Side-chain replacements in an antibody Fv against a GIY-YIG domain-containing protein

The target is a bacterial GIY-YIG domain-containing protein: MTWFIYLAKGKDKSLYTGITTNIKRREKEHNFDNKLGSKSLRAKRPVKIVYSELYNNQSEAREREIEIKSWKRKYKLKLIEGNNGFTRKFSSENVPGP

The starting Fv, with each chain numbered sequentially: VH: EVKLEESGGGLVQPGGSMKLSCAASGFSSRRPRMDWVRQSPEKGLEWVAEIAHVVDDIAIHYAESVKGRFTVSRDDSKSSVYLQMNSLRAEDTGIYYCSGVGFLYWGQGTLVTVSA VL: QVVLTQSPGIMSASPGEKVTITCSASSSVDKLYWFQQKPGTSPKLWIYSASNLVSGVPARFRGSGSGTSYSLTISRMEAEDAATYYCQQDSDDTITFGGGTKLEIK

Predicted complex (target, then binder):
């Protein structure tokens, strides 16, 4: 099952790291769904997902989420800038995407 | 299975030097973030240093108490992280842990004793 | 640097009791972590980003808080929860830990 780790940017430029199976649905939830969206992002709408990485399973995505959450903001920004907003594809063996 | 194993600890005199090693295996990432953390009865848990790959850069940071005396490094071909400790002081005494993936994984620790 | 003050330093709880451990920061923090440590073992990451349980952590644990005030709550104390709990913050300058709270079973 495909899982994504993502970075979302709020109106105040704050960054939120999460995982999901569907990027577009999750962005909608953060912006419009007060039950399923993040409480921390409610006051920071509109929220835009600006970076993602693709994984084959939830466990790998969650470990990456924990690592990225541990980074200083400037390194999260460098990750976003280095990718230019494109989704990266990863696996346990680091196989290149299309 | 993720495994972290520290080595290189022991007894050393004040002003001396010591190099710790951390062997890492079983990580899904080839270059996970790694940290050194130490623990003593007097000071509890103290973060010492971090080393991470971020895109094309290596990010390295130190606790103020060790800046200029300690150097963290990594050799990804050997899946190892190192802590070179110089100008050691009694307050550097403690158990030194290596930790990976934003503190998710921890080794067993290696004891460093700095005593005259 | 940010100073983390944990309260209480030591406490006891009976099985089934609700336990609350607090972590107070000298200034607002961005990332707050909780660790569990049992004697003779290394710390284990227990809660990350204030409220996210690490995989395998029992659902009776909860992390909450923001800014300068954070807490770890156990809804019903169990004997296996006896341990020392540490909070940790990560700010721009450095990473610091609280002094720990030793939680004992009655």
């Amino acid at each position: 099952m495909t899982w994504f780790i993502y970075l979302a940017k709020g109106k105040d430029k704050s960054l939120y790291t999460g995982i999901t199976t569907n990027i577009k649905r999750r962005e909608k939830e953060h912006n419009f769904d007060n039950k399923l969206g993040s409480k921390s992002l409610r006051a920071k709408r509109p929220v835009k997902i600006v970076y993602s990485e693709l994984y084959n399973n939830q466990s790998e995505a969650r470990e990456r989420e924990i690592e990225i959450k541990s980074w200083k903001r400037k390194y999260k920004l460098k990750l976003i800038e280095g990718n230019n907003g494109f989704t990266r594809k990863f696996s346990s063996e680091n196989v290149p995407g299309p | 299975e993720v495994k972290l194993e520290e080595s290189g600890g022991g007894l050393v005199q004040p002003g001396g030097s010591m190099k710790l090693s951390c062997a890492a295996s079983g990580f899904s990432s080839r270059r996970p973030r790694m940290d050194w953390v130490r623990q003593s009865p007097e000071k509890g848990l103290e973060w010492v240093a971090e080393i991470a790959h971020v895109v094309d850069d290596i990010a390295i940071h130190y606790a103020e108490s060790v800046k200029g005396r300690f150097t963290v490094s990594r050799d990804d071909s050997k899946s190892s992280v190192y802590l070179q400790m110089n100008s050691l002081r009694a307050e550097d005494t403690g158990i030194y842990y290596c930790s990976g993936v934003g503190f998710l994984y921890w080794g067993q620790g290696t004891l460093v004793t700095v005593s005259a | 640097q940010v100073v983390l003050t944990q309260s209480p330093g030591i406490m006891s709880a009976s099985p089934g009791e609700k336990v609350t451990i607090t972590c107070s920061a000298s200034s607002s923090v961005d990332k707050l972590y909780w660790f569990q440590q049992k004697p003779g073992t290394s710390p284990k990451l227990w809660i990350y980003s204030a409220s996210n349980l690490v995989s395998g952590v029992p659902a009776r644990f909860r992390g909450s808080g923001s800014g300068t005030s954070y807490s770890l709550t156990i809804s019903r104390m169990e004997a296996e929860d006896a341990a020392t709990y540490y909070c940790q913050q990560d700010s721009d300058d450095t990473i610091t830990f609280g002094g720990g709270t030793k939680l004992e079973i009655k």

All structures here are modeled, and every effect on binding is a prediction rather than a measurement.

Trial 1 applies heavy Pro32Ile + Tyr105Phe to the starting design, the first reference. Heavy Pro32 grazes target Glu67, while heavy Tyr105 rests against and hydrogen-bonds to target Glu63. The variant is predicted to be much the weaker binder. No reliable pose emerges. Losing the tyrosine hydroxyl or the proline's loop constraint could be responsible.

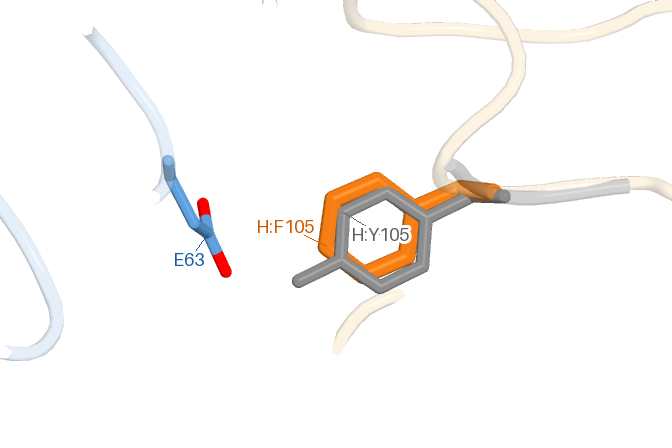
Heavy Tyr105Phe near target Glu63, overlaid on the reference pose, with the old side chain gray, the new orange and target residues blue. Throughout, dashed lines are the polar contacts of just the one model drawn; only those that persist from model to model count as bonds in the text.

Trial 2 makes heavy Val55Asn + light Lys31Glu + light Tyr33Arg. Heavy Val55 lies against target Lys78 and Leu79. Light Lys31 contacts target Lys69, Ser70 and the Trp71 backbone, and light Tyr33 skims the first two. According to the model, the combination increases binding, and it becomes the reference. Heavy Asn55 hydrogen-bonds to the target Lys78 backbone, and light Ser49 to target Lys69. Both new light residues make only marginal contact, although glutamate may suit this basic patch better than lysine.

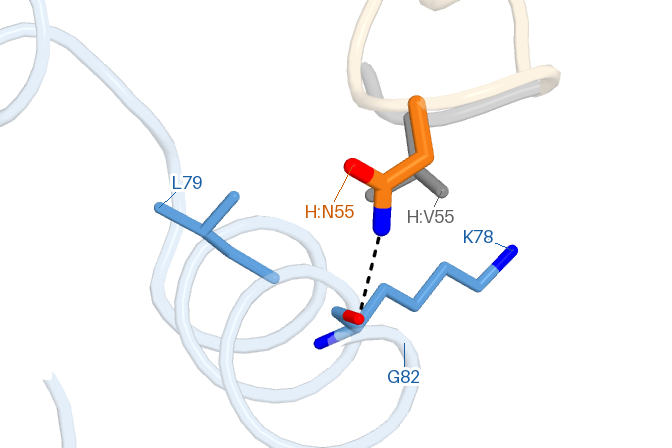
Heavy Val55Asn with target Lys78, Leu79 and Gly82.

Trial 3 pairs heavy Asp57Glu + light Arg33Tyr. The aspartate forms a salt bridge with target Lys78, and the arginine brushes target Lys69 and Ser70. What the pair produces is weaker predicted binding. The salt bridge and the glancing contacts persist, so contacts do not explain the decline.

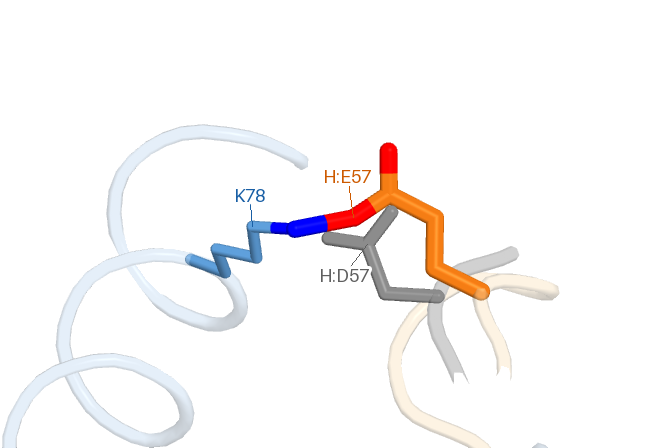
Heavy Asp57Glu with target Lys78.

Trial 4 introduces light Asp90Lys + Ile95Lys. The aspartate just reaches target Lys69 and Ser70, and the isoleucine has no consistent contact. Built from the reference, this variant is expected to bind far more weakly. The model cannot place it reliably, perhaps because the added positive charges repel target Lys69 and Lys72.

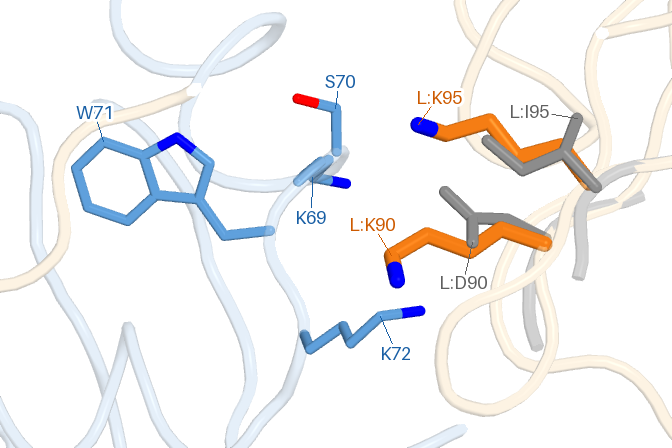
Light Asp90Lys + Ile95Lys, overlaid on the reference pose, with target Lys69 through Lys72.

Trial 5 combines heavy His53Lys + light Arg33Tyr. The histidine grazes target Trp71, and the arginine target Lys69 and Ser70. In the model, the pair sharply decreases binding. Heavy Lys53 only skims target Gly97 and Pro98, while heavy Arg33 trades packing against target Glu67 for a hydrogen bond to target Ser70. Both variants restoring light Tyr33 fare worse, which casts suspicion on it without isolating it.

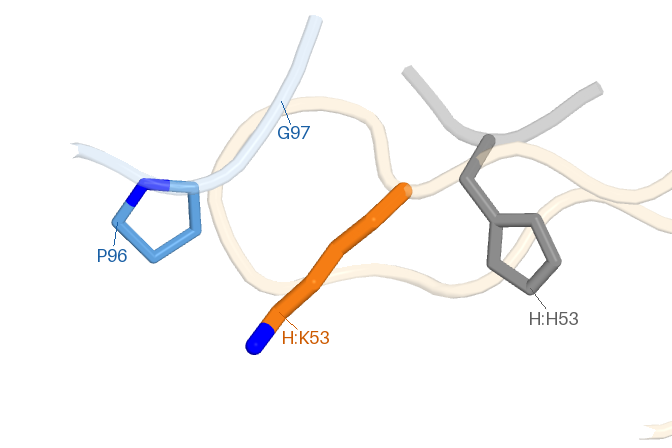
Heavy His53Lys with target Pro96 and Gly97.

Trial 6 makes heavy Val54Ile + Tyr105Pro. The valine sits against target Trp71 and Tyr75, and the tyrosine hydrogen-bonds to target Glu63. The predicted result is much weaker binding. No dependable pose is found. Proline cannot supply the tyrosine's hydrogen bond and may distort CDR-H3, though the bulkier isoleucine could also contribute.

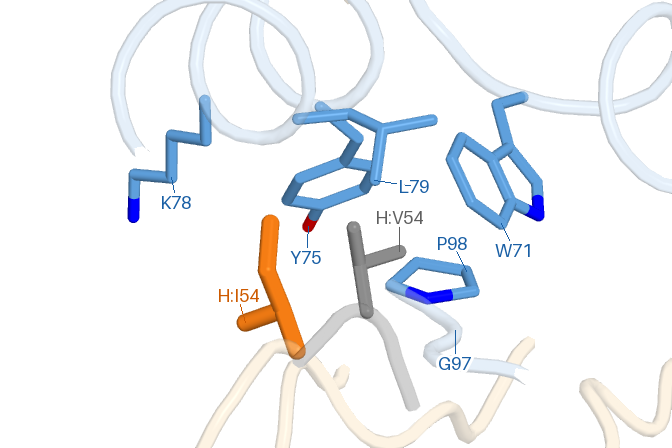
Heavy Val54Ile with target residues including Trp71, Tyr75, Lys78 and Leu79.

Trial 7 introduces heavy Val101Met + heavy Leu104Met + light Asp93Tyr. The valine touches target Glu63 and Glu67, the leucine touches target Glu63 and Ile66, and the aspartate brushes target Lys72. This variant is computed to be by far the weaker binder. The pose shifts, heavy Met101 meets target Ile66, and the other new residues find no lasting partner. Heavy Arg33 loses target Glu67, suggesting that the shorter, branched side chains help seat the Fv.

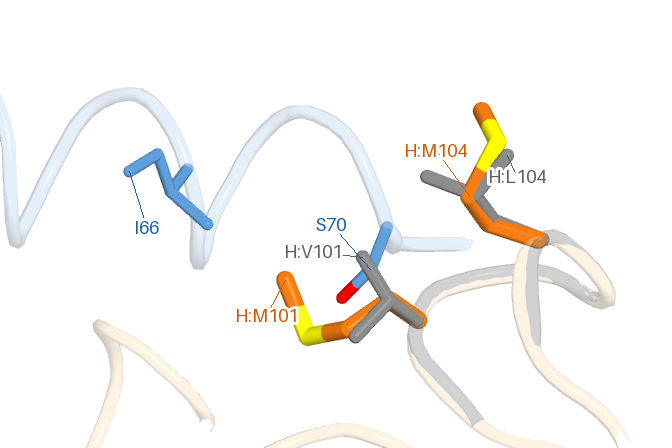
Heavy Val101Met + Leu104Met with target Ile66 and Ser70, the reference overlaid on the variant's pose.

Trial 8 pairs heavy Ser28Asn + light Asp90His. The serine has no consistent contact, and the aspartate skims target Lys69 and Ser70. According to the model, the pair increases binding, and both replacements enter the reference. Heavy Asn28 hydrogen-bonds to target Glu63, light His90 lies against target Ser70 and Trp71, and heavy Arg33 regains its hydrogen bond to target Ser70. The amide's longer reach and the ring's broader surface may both help.

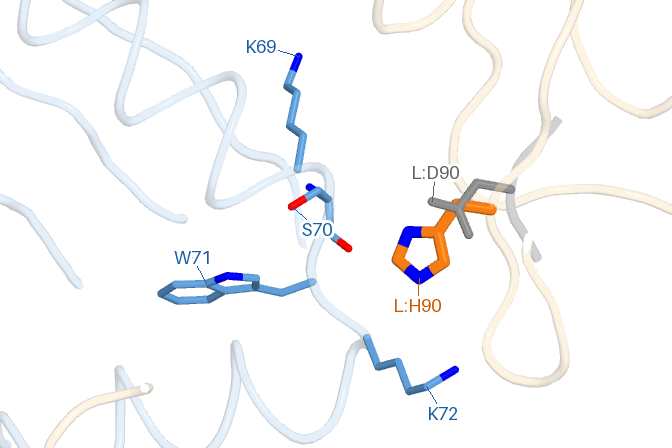
Light Asp90His with target Lys69 through Lys72.

Trial 9 makes heavy Val54Gly + light Asp92Arg. The valine rests on target Trp71 and Tyr75, and the aspartate forms backbone-mediated hydrogen bonds with target Lys72 and Arg73. What this produces is far weaker predicted binding. Glycine makes no lasting contact, and arginine only grazes target Lys72. Lost hydrophobic packing and a positive charge beside basic residues are both plausible causes.

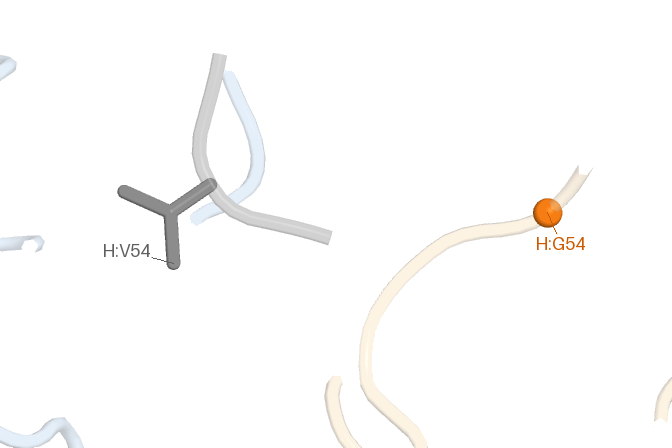
Heavy Val54Gly, the reference overlaid on the variant's pose, with no target residue near enough to draw.

Trial 10 introduces heavy Ala59Asp + Gly102Pro. The alanine touches target Tyr75, and the glycine skirts target Ile66, Glu67 and Ser70. Against the reference, the variant is predicted to be much the weaker binder. Heavy Asp59 forms a salt bridge with target Lys72 and heavy Pro102 presses on target Ile66 and Ser70, but the pose moves and heavy Arg33 loses its hold on target Glu67. These sites may have room only for small residues.

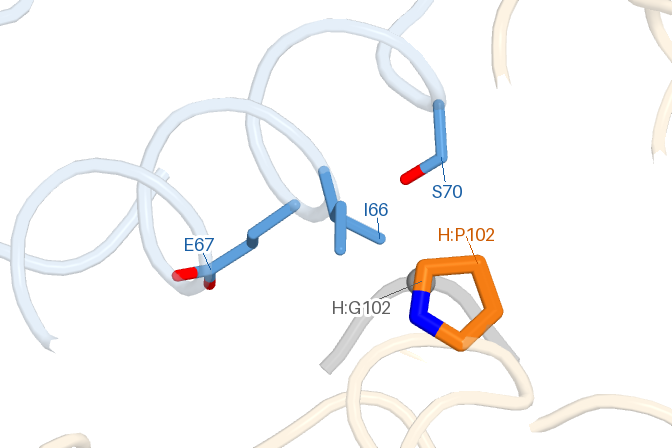
Heavy Gly102Pro with target Ile66, Glu67 and Ser70.

Trial 11 combines heavy Gly102Pro + light Asp92Tyr, replacing the same glycine and the aspartate bonded to target Lys72 and Arg73. In the model, this greatly decreases binding. No trustworthy pose results. The recurrence of proline suggests that CDR-H3 needs glycine's small size or flexibility, although neither trial tests it alone.

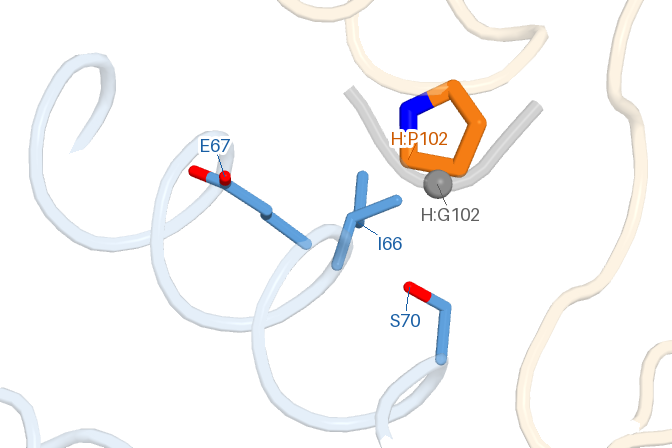
Heavy Gly102Pro beside target Ile66, Glu67 and Ser70.

Trial 12 makes heavy Val54Phe + light Ser49Glu + light Asp92Gln. The valine contacts target Trp71 and Tyr75, the serine hydrogen-bonds to target Lys69, and the aspartate to target Lys72 and Arg73. The computed outcome is much weaker binding. Phenylalanine also reaches target Lys78, and glutamate forms a salt bridge with target Lys69. However, the bond to target Arg73 disappears, and heavy Arg33 and light His90 each lose an interaction with target Ser70. The larger side chains may disturb the central fit.

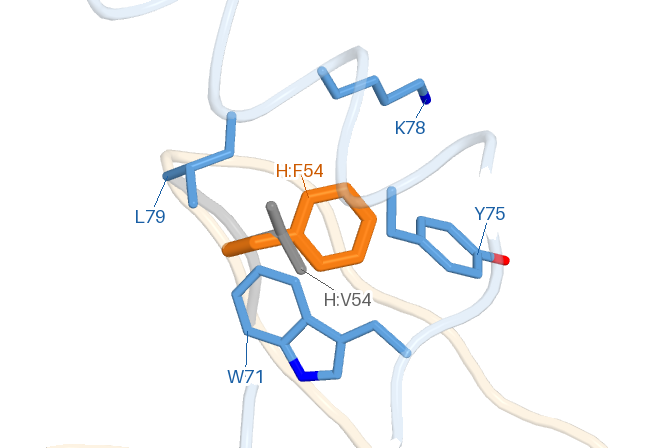
Heavy Val54Phe with target Trp71, Tyr75, Lys78 and Leu79.

Trial 13 pairs heavy Asp57Asn + light Tyr48Phe. The aspartate is salt-bridged to target Lys78, while the tyrosine hydrogen-bonds to target Arg62 and Glu65 and covers target Ile66 and Lys69. The variant is predicted to be neither clearly stronger nor weaker, so the reference stands. Asparagine still touches target Lys78, and phenylalanine lies against target Arg62, Ile66 and Lys69. The lost polar interactions may add little because water competes for them.

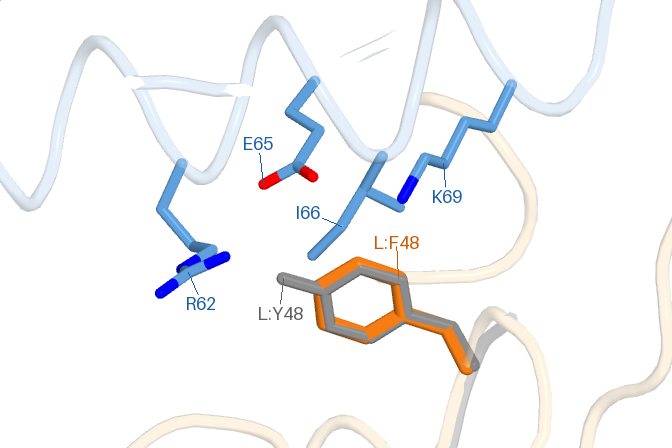
Light Tyr48Phe with target Arg62, Glu65, Ile66 and Lys69.

Trial 14 introduces heavy Ala52Leu + Asn55Trp. The alanine scarcely reaches target Trp71, and the asparagine hydrogen-bonds to the target Lys78 backbone. According to the model, the pair increases binding, and the variant becomes the reference. Leucine settles against target Trp71 and Tyr75. Tryptophan contacts target Tyr51, Leu79, Gly82, Asn83, Arg88 and Pro98, and hydrogen-bonds to the target backbone at Lys78 and Leu79. Heavy Glu50 gains a salt bridge with target Lys72 and a hydrogen bond to target Tyr75. Burying more nonpolar surface probably contributes, though the two replacements cannot be separated.

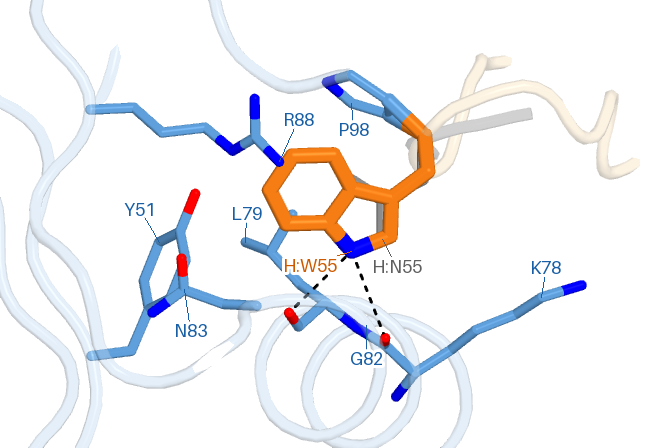
Heavy Asn55Trp with target Tyr51, Lys78, Leu79, Gly82, Asn83, Arg88 and Pro98.

Trial 15 makes light Arg33Leu + Tyr48Phe + Ser91Asp. The arginine now hydrogen-bonds to the target Lys69 backbone, the tyrosine bonds to target Arg62 and Glu65, and the serine has no consistent contact. What the set produces is essentially unaltered predicted binding, and it is not kept. Leucine loses contact, phenylalanine rests on target Arg62 and Ile66, and aspartate brushes target Lys72. New hydrogen bonds from light His90 and Asp92 to the target backbone may offset the losses.

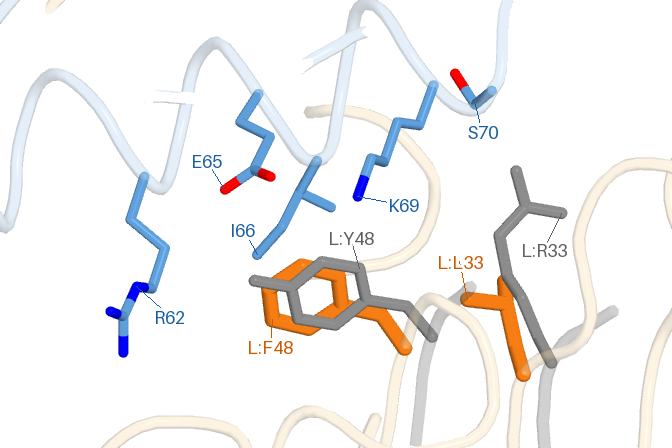
Light Arg33Leu + Tyr48Phe with target Arg62, Glu65, Ile66, Lys69 and Ser70.

Trial 16 pairs heavy Asn28Ser + Ser29Phe. The asparagine hydrogen-bonds to target Glu63, and the serine has no lasting partner. The variant is expected to bind about as well as the reference, which stays. Heavy Ser28 keeps that bond and touches target Glu60, while heavy Phe29 lies along target Glu63, Arg64 and Glu67. Hydrogen bonds lost by heavy Arg33, heavy Glu50 and light Tyr48 may cancel the added packing.

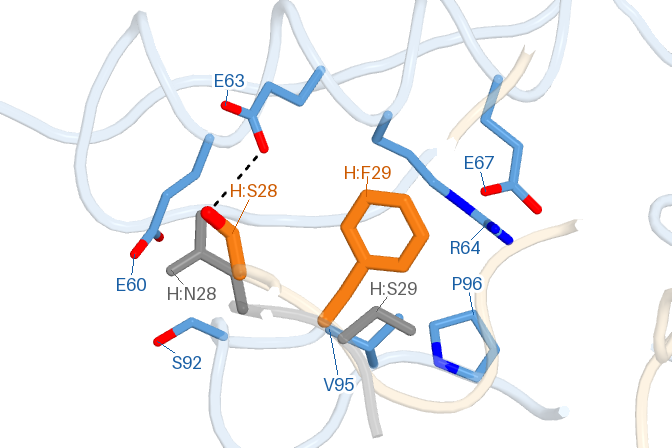
Heavy Asn28Ser + Ser29Phe with target residues including Glu60, Glu63, Arg64 and Glu67.

The best design is that of trial 14, carrying heavy Ser28Asn + Ala52Leu + Val55Trp and light Lys31Glu + Tyr33Arg + Asp90His. Its interface is confidently modeled, and it is predicted to bind far better than the start: VH: EVKLEESGGGLVQPGGSMKLSCAASGFNSRRPRMDWVRQSPEKGLEWVAEILHVWDDIAIHYAESVKGRFTVSRDDSKSSVYLQMNSLRAEDTGIYYCSGVGFLYWGQGTLVTVSA VL: QVVLTQSPGIMSASPGEKVTITCSASSSVDELRWFQQKPGTSPKLWIYSASNLVSGVPARFRGSGSGTSYSLTISRMEAEDAATYYCQQHSDDTITFGGGTKLEIK

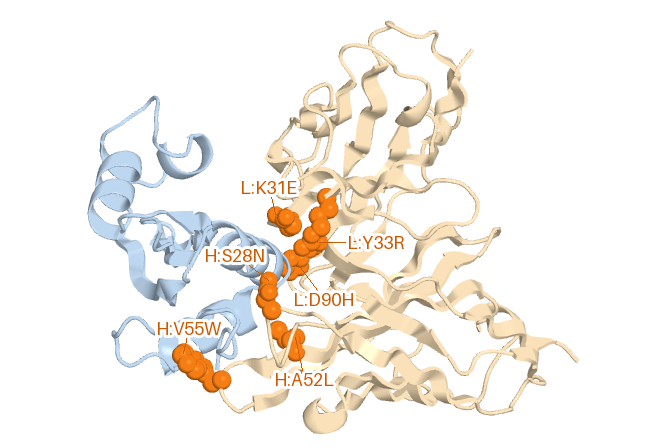
The final complex, with the target pale blue, the binder pale orange and side chains differing from the start as orange spheres.

Overall, the predictions favor hydrophobic CDR-H2 coverage of target Trp71, Tyr75 and Leu79, with leucine at heavy 52, valine at heavy 54, tryptophan at heavy 55 and a small alanine at heavy 59. They favor heavy Arg33 held against target Glu67 and Ser70, and a histidine ring at light 90 beside target Ser70 and Trp71. Around target Glu63 and Ile66, they favor a hydrogen-bonding residue at heavy 28 and an intact heavy CDR-H3, with branched Val101 and Leu104, compact Gly102 and hydroxyl-bearing Tyr105. The charge at heavy 57 and the hydroxyl at light 48 appear dispensable.

The predictions disfavor proline in CDR-H3, added lysine or arginine in CDR-L3 near the target's basic residues, and new contacts that come at the cost of the established pose. Because every trial combines replacements, each preference at a single position remains an inference.